# Shaping a nanobody against a HicB family antitoxin

A lone tyrosine stands among the methionines, leucines and acidic side chains of a mostly helical site on the target, a HicB family antitoxin from a Cloacimonadota bacterium. The binder is a nanobody, numbered sequentially along its chain. All structures and outcomes here come from comparing computer predictions, and none is measured.

Target sequence: MFKYKVEVNWSEEDHTFIANVPELKGCKTHGSTPIEAMEMAQDAIDGYIEMLKNLGDPVPTPLSVKDCSGRVTIRMKPNLHRDLINQAEVEGLSLNEYMIKNLKVKNDSRV

Starting nanobody, the first parent sequence: QVQLVESGGGLVQPGRSLRLSCAASGYTLRFSYSAWYRQAPGKQRELVASIFDEEKIAYADSVKGRFTISRDNGKNTVYLQMNSLKPEDTAVYYCNVGARRYWGQGTQVTVSS

Structure prediction before any mutation:
Amino acid sequence: MFKYKVEVNWSEEDHTFIANVPELKGCKTHGSTPIEAMEMAQDAIDGYIEMLKNLGDPVPTPLSVKDCSGRVTIRMKPNLHRDLINQAEVEGLSLNEYMIKNLKVKNDSRV
Amino acid sequence: QVQLVESGGGLVQPGRSLRLSCAASGYTLRFSYSAWYRQAPGKQRELVASIFDEEKIAYADSVKGRFTISRDNGKNTVYLQMNSLKPEDTAVYYCNVGARRYWGQGTQVTVSS
């Protein structure tokens, strides 16, 4: 059993339940019930992973099991680095504090 | 009831082309993994080509540049265009949809002079 997120939605246009696996781009299937669509999603994930292995591509680690330390190294162009340092000083913040204050997670739903 | 009907196989000379078709009923191809597999006598079944959508397509190394998988959602049909055929392409070709769940009965492709 894979630990990827699976989304099941009714499609009025196609009159079926669509299972989508957002962490695996293009990995979709369908079923006449939500339970069937979820079962088909496991088979679709298996096929997708086999395709990745045949291509020699890395298999994505599911986000639910990723180890997140909260630490990241960011590489940027020197001009951006300088601008961030200067603006942090204007606001009386460390570079790290300034960057955290201004980071925002972008949402695809756009609601 | 899901049915998959393969067609387009046959006997051809090396260097020629064939187009395989797999028409599905009882299952909607446009939301699903579709693939072609083949099995030569005495060998294990092997993946030839797969399509998840128009931007996620895979080919076995032995057929890259010669074979093209495509899908017609209006006809609920997946195709395998096989160009520059070689004797080593001789096999029964199987349509597979719904990952590992649904298989056609196969169509014979024979490449011989």

Each variant is compared with the parent sequence, meaning the best design so far. Edited residues always belong to the binder.

## 1. Positions 32 and 50

Binder Ser32 in CDR1 grazes target Lys28 and Thr29, while Ser50 in CDR2 grazes target Met51. What does arginine in place of both do?

The variant ranks worse and is dropped. It has no reliable pose, so the cause stays uncertain.

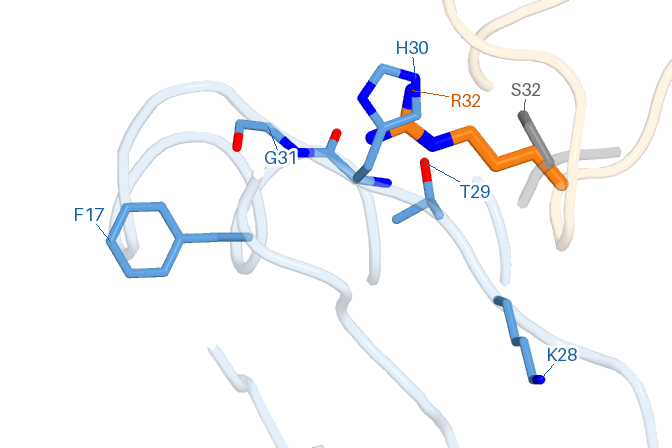
Arginine in place of Ser32, overlaid on the parent pose near target Lys28, Thr29 and His30, with the old side chain gray, the new orange and the target blue. Only one of the repeated predictions is pictured each time, with dashes for its possible hydrogen bonds; only those that persist from model to model count as bonds in the text.

## 2. Position 50

How does threonine in place of Ser50 fare, given the serine's faint contact with target Met51?

It ranks about the same, and the parent sequence stays. Threonine rests against Met51, but binder Glu55 loses its salt bridge to target Lys25, perhaps cancelling any gain.

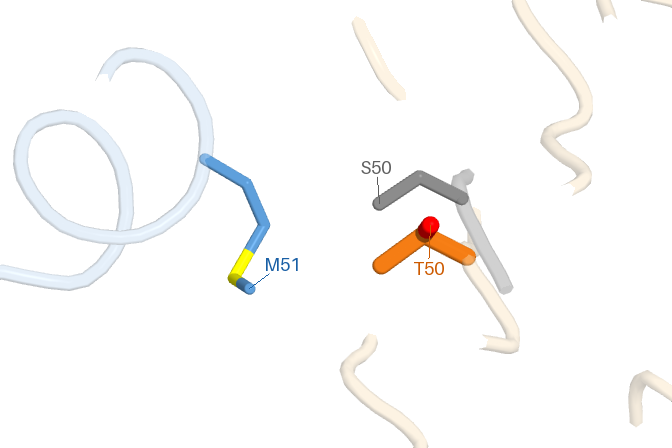
Threonine in place of Ser50, with target Met51.

## 3. Position 30

Binder Arg30 in CDR1 forms a salt bridge with target Asp14. What follows from threonine in place of Arg30?

A stronger binder is expected, and this becomes the parent sequence. Threonine makes no lasting contact, but the pose shifts. Binder Tyr27 leaves target Thr29, His30 and Met40 to hydrogen-bond with Asp43, and binder Tyr33 meets target Glu50. Losing the bridge may free the loop to settle along the helix.

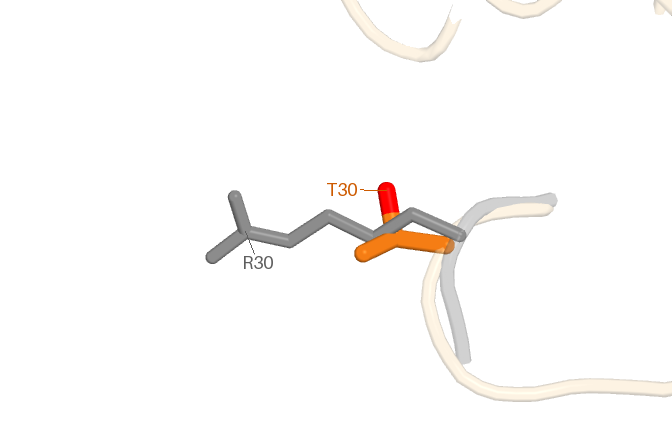
Threonine in place of Arg30, with the old binder overlaid on the new pose.

## 4. Positions 30 and 56

Binder Thr30 has no lasting contact, and Lys56 in CDR2 lies against target Tyr48, Met51 and Leu55. What about lysine in place of Thr30 with methionine in place of Lys56?

The pair is expected to hurt and is discarded. Lys30 restores the bridge to target Asp14, Met56 touches only Tyr48, and binder Tyr27 leaves target Asp43. A positive charge at 30 may pull the loop back, though neither edit is isolated.

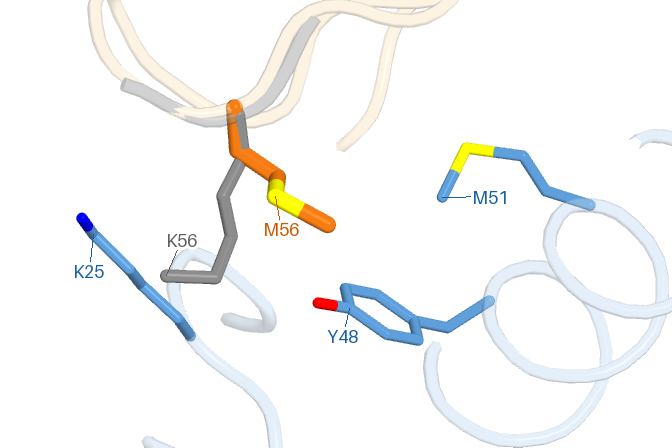
Methionine in place of Lys56 near target Lys25, Tyr48 and Met51, with the old binder overlaid on the new pose.

## 5. Positions 31 and 56

Binder Phe31 in CDR1 rests on target His30, and Lys56 on target Tyr48, Met51 and Leu55. How does arginine in place of Phe31 fare with methionine in place of Lys56?

This variant ranks far worse, so the parent sequence stands. With no dependable pose, contacts cannot explain the drop.

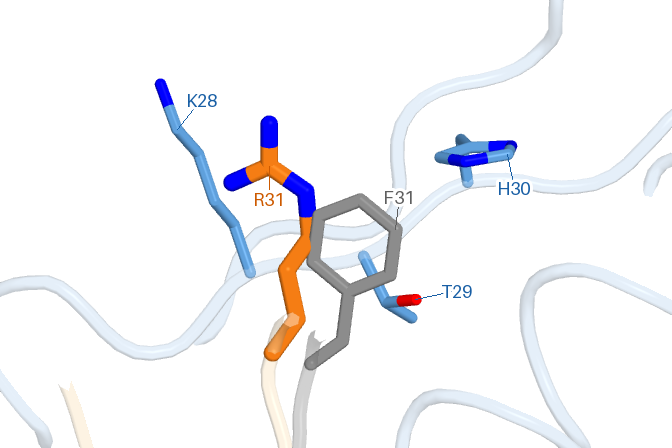
Arginine in place of Phe31, overlaid on the parent pose near target Lys28, Thr29 and His30.

## 6. Positions 31 and 51

Binder Phe31 touches target His30, while Ile51 in CDR2 just brushes target Met51. What happens with tyrosine in place of Phe31 and valine in place of Ile51?

The result is expected to be a weaker binder and is set aside. Both edits are chemically modest, yet the pose is too uncertain to interpret.

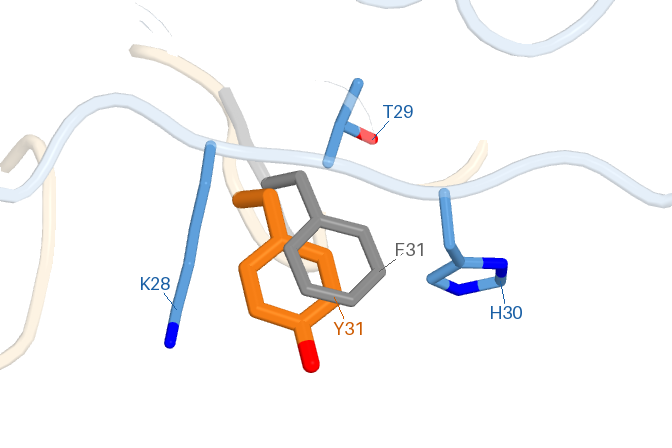
Tyrosine in place of Phe31, overlaid on the parent pose near target Lys28, Thr29 and His30.

## 7. Positions 31 and 32

Binder Phe31 lies on target His30, and Ser32 now grazes target Asp43. What comes of arginine in place of Phe31 with proline in place of Ser32?

Together they are expected to help, and both enter the parent sequence. Arg31 lies along target Met40 and forms a salt bridge with Asp43, while Pro32 sits on target Ala44. Since the same arginine fared badly in variant 5, proline's rigid backbone may be what aims it at the acid.

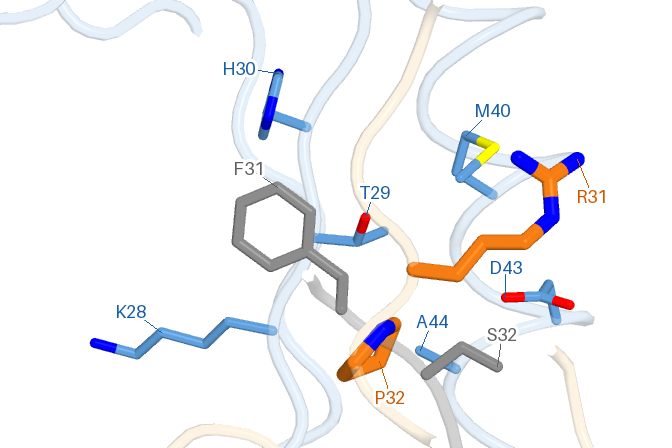
Arginine in place of Phe31 and proline in place of Ser32, near target His30, Met40, Asp43 and Ala44.

## 8. Positions 31 and 58

Binder Arg31 contacts target Met40 and bridges to Asp43, and Ala58 in CDR2 touches target Asn54 and Leu55. What of glutamate in place of Arg31 with proline in place of Ala58?

The variant ranks far worse and is dropped. No trustworthy pose emerges. Glutamate could repel Asp43 and proline could distort the backbone, but their effects cannot be separated.

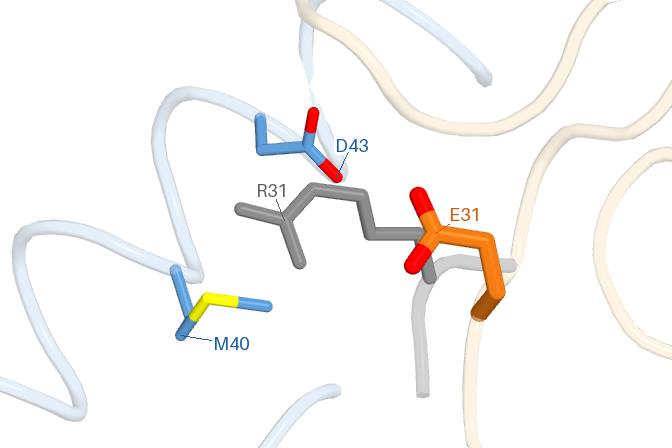
Glutamate in place of Arg31, overlaid on the parent pose near target Met40 and Asp43.

## 9. Positions 30 and 99

Binder Thr30 now skims target Thr29 and Met40, and Ala99 in CDR3 touches target Asp46. How do leucine in place of Thr30 and serine in place of Ala99 fare?

A much weaker binder is expected, and neither edit is kept. The model finds no convincing pose, leaving the reason open.

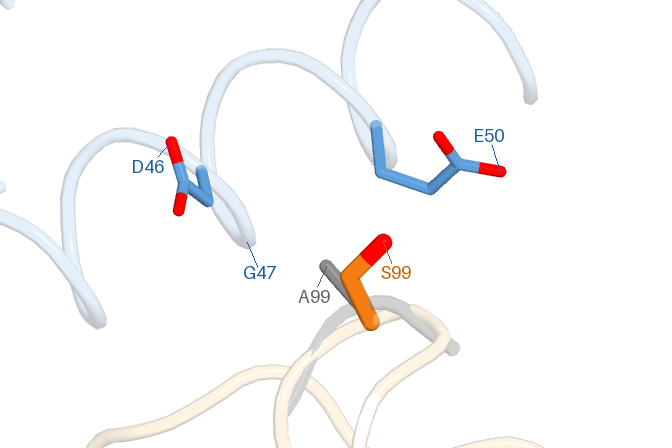
Serine in place of Ala99, overlaid on the parent pose near target Asp46, Gly47 and Glu50.

## 10. Positions 27 and 56

Binder Tyr27 in CDR1 no longer holds a steady contact, while Lys56 meets target Tyr48, Met51 and Leu55. What about aspartate in place of Tyr27 with methionine in place of Lys56?

This ranks better and becomes the parent sequence. Asp27 has no steady contact either, and Met56 nestles against target Tyr48 and Met51. An uncharged chain plausibly suits that greasy patch, but Met56 also appears in two poorer variants, so the credit stays with the pair.

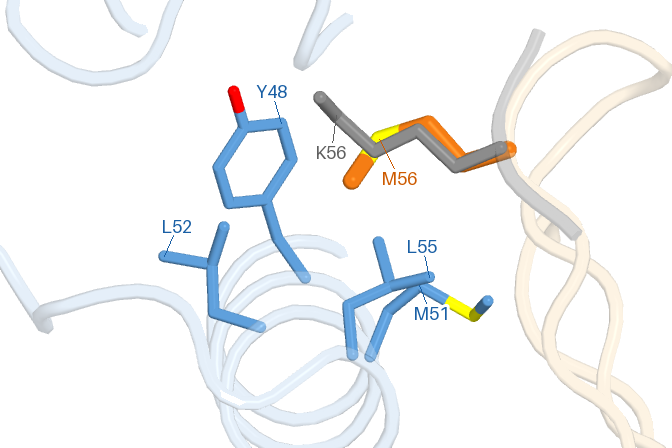
Methionine in place of Lys56, with target Tyr48, Met51, Leu52 and Leu55.

## 11. Position 33

Binder Tyr33 in CDR1 covers target Gly47, Glu50 and Met51 and hydrogen-bonds to Asn54. What does glutamine in place of Tyr33 do?

It is expected to hurt greatly, and tyrosine stays. Gln33 keeps no steady contact, binder Leu29 leaves target Glu36 and Met40, and binder Arg31 loses its salt bridge. The ring, lying where glycine leaves room on the helix, probably anchors the whole loop.

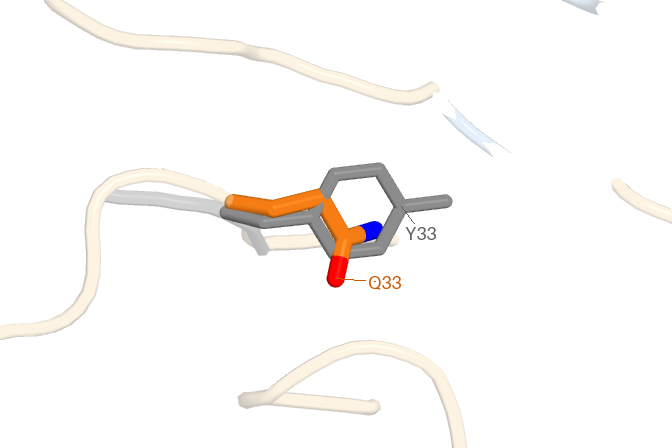
Glutamine in place of Tyr33, with the old binder overlaid on the new pose.

## 12. Positions 31 and 51

Binder Arg31 pairs with target Asp43, and Ile51 brushes target Met51. How does tyrosine in place of Arg31 fare with serine in place of Ile51?

The combination ranks worse and is left behind. Tyr31 rests on target Met40 and Asp43, Ser51 still brushes Met51, and binder Met56 reaches target Leu55. The missing charge pair may outweigh the added packing, though serine could contribute.

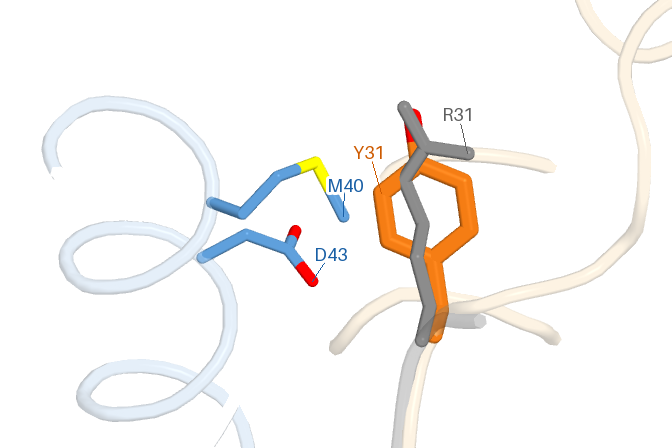
Tyrosine in place of Arg31, with target Met40 and Asp43.

## 13. Position 31

What happens with only asparagine in place of Arg31, the salt-bridge partner of target Asp43?

The variant is expected to be a weaker binder, so arginine remains. Asn31 hardly reaches Asp43, and binder Leu29 loses target Glu36 and Met40. This single edit suggests that arginine's length and charge matter in this loop.

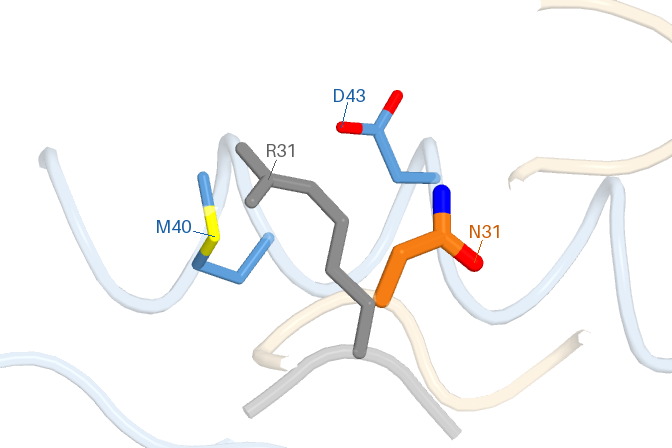
Asparagine in place of Arg31, with target Met40 and Asp43.

## 14. Positions 30 and 50

Binder Thr30 skims target Thr29, His30 and Met40, and Ser50 now hydrogen-bonds to target Asn54. What follows from glutamine in place of Thr30 and leucine in place of Ser50?

The variant ranks far worse and is discarded. Gln30 keeps the same faint contacts. Leu50 presses on target Met51 and Asn54 without the hydrogen bond, and binder Ala58 loses Asn54. Crowding at 50 is plausible, though not isolated.

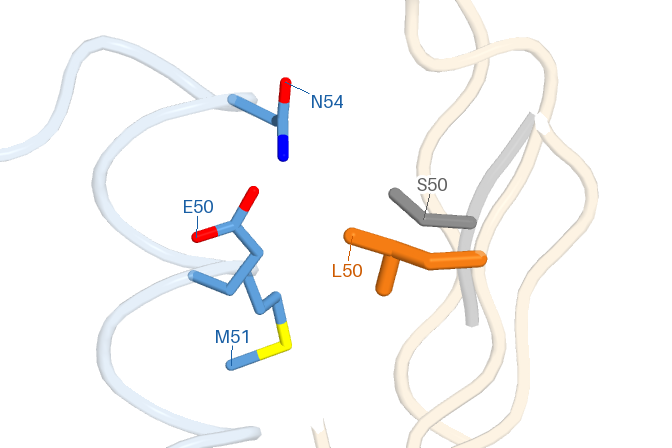
Leucine in place of Ser50, with target Glu50, Met51 and Asn54.

## 15. Position 53

Binder Asp53 in CDR2 grazes target Gly26. What does asparagine in place of Asp53 do?

The ranking is essentially unchanged, and the parent sequence stays. Asn53 grazes target Gly26 and Lys28, so charge seems to matter little at this edge.

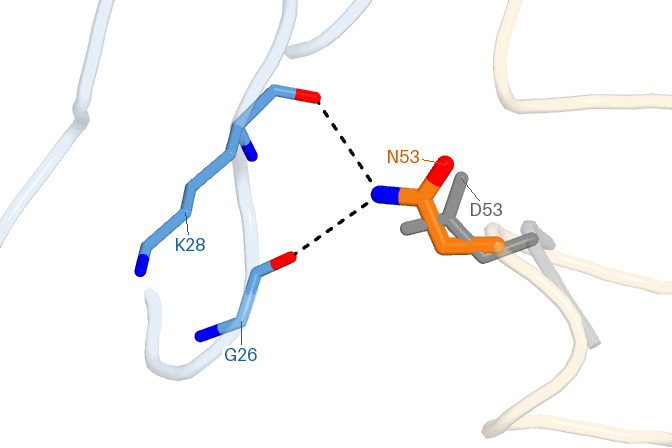
Asparagine in place of Asp53, with target Gly26 and Lys28.

## 16. Positions 51 and 99

Binder Ile51 brushes target Met51, and Ala99 sits against target Asp46 and Glu50. What about aspartate in place of Ile51 with leucine in place of Ala99?

These edits are expected to hurt badly and are not kept. Asp51 has no steady contact, while Leu99 meets target Cys27, Ala44, Gly47 and Tyr48. Binder Leu29 loses target Glu36 and Met40, and binder Tyr33 its hydrogen bond. Leucine may displace the binder, or aspartate may unsettle its fold.

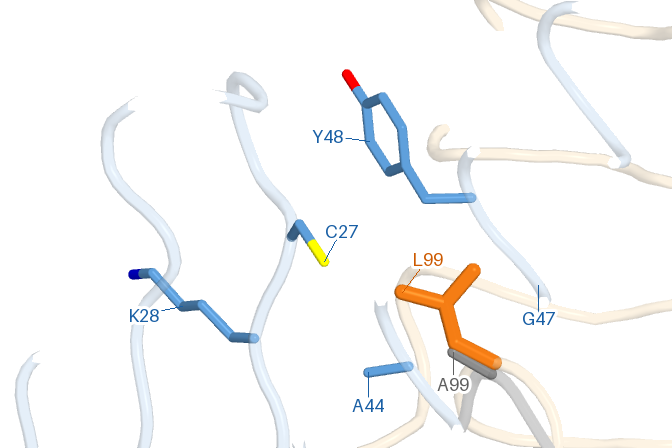
Leucine in place of Ala99 near target Cys27, Ala44, Gly47 and Tyr48, with the old binder overlaid on the new pose.

## 17. Positions 31 and 50

Binder Arg31 bridges to target Asp43, and Ser50 hydrogen-bonds to target Asn54. How do tyrosine in place of Arg31 and valine in place of Ser50 fare?

A far weaker binder is expected, and the parent sequence holds. Tyr31 touches target Met40 and Asp43, and Val50 touches target Met51. The pose shifts, pulling binder Tyr33 off target Glu50 and Met51. Losing both polar links probably lets the binder slide.

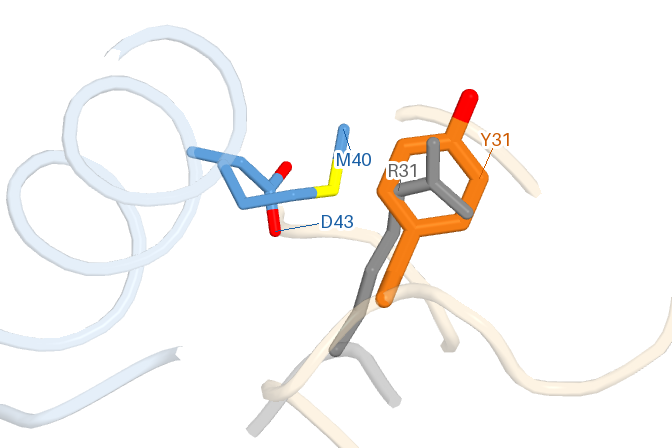
Tyrosine in place of Arg31, with target Met40 and Asp43.

## The resulting design

Variant 10 is the best overall, carrying Asp27, Thr30, Arg31, Pro32 and Met56. It ranks far better than the start, with moderate confidence in its predicted interface.

Final sequence: QVQLVESGGGLVQPGRSLRLSCAASGDTLTRPYSAWYRQAPGKQRELVASIFDEEMIAYADSVKGRFTISRDNGKNTVYLQMNSLKPEDTAVYYCNVGARRYWGQGTQVTVSS

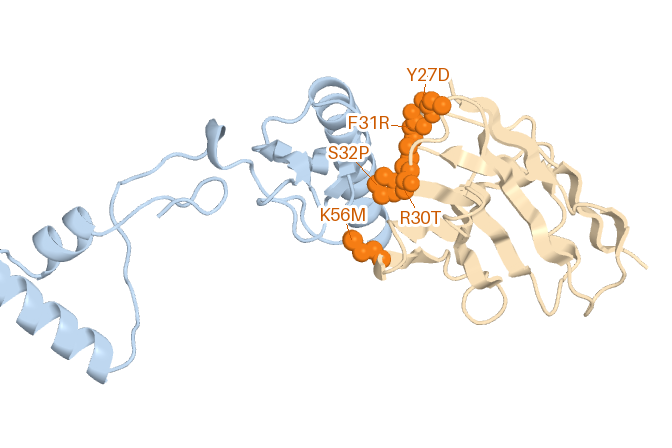
The final complex, with the target pale blue, the binder pale orange and side chains that differ from the start as orange spheres.

## What this target wants

The predictions favor positive charge facing the helix's acids. Binder Arg31, alongside Pro32, pairs with target Asp43. The untested binder Arg100 pairs with target Glu50, and Arg101 with target Asp43 and Asp46.

They also favor an aromatic ring at 33, where tyrosine covers target Gly47 and hydrogen-bonds to Asn54. Nonpolar side chains complete the modelled interface: binder Phe52 and Met56 on target Tyr48 and Met51, binder Leu29 on target Met40, and binder Ala58 on target Leu55.

Small residues appear preferable at binder positions 30, 50 and 99, though most of that evidence comes from paired edits. The predictions argue against replacing Tyr33 or Arg31, adding bulk at 50, or placing a positive charge at 30 that reaches toward target Asp14.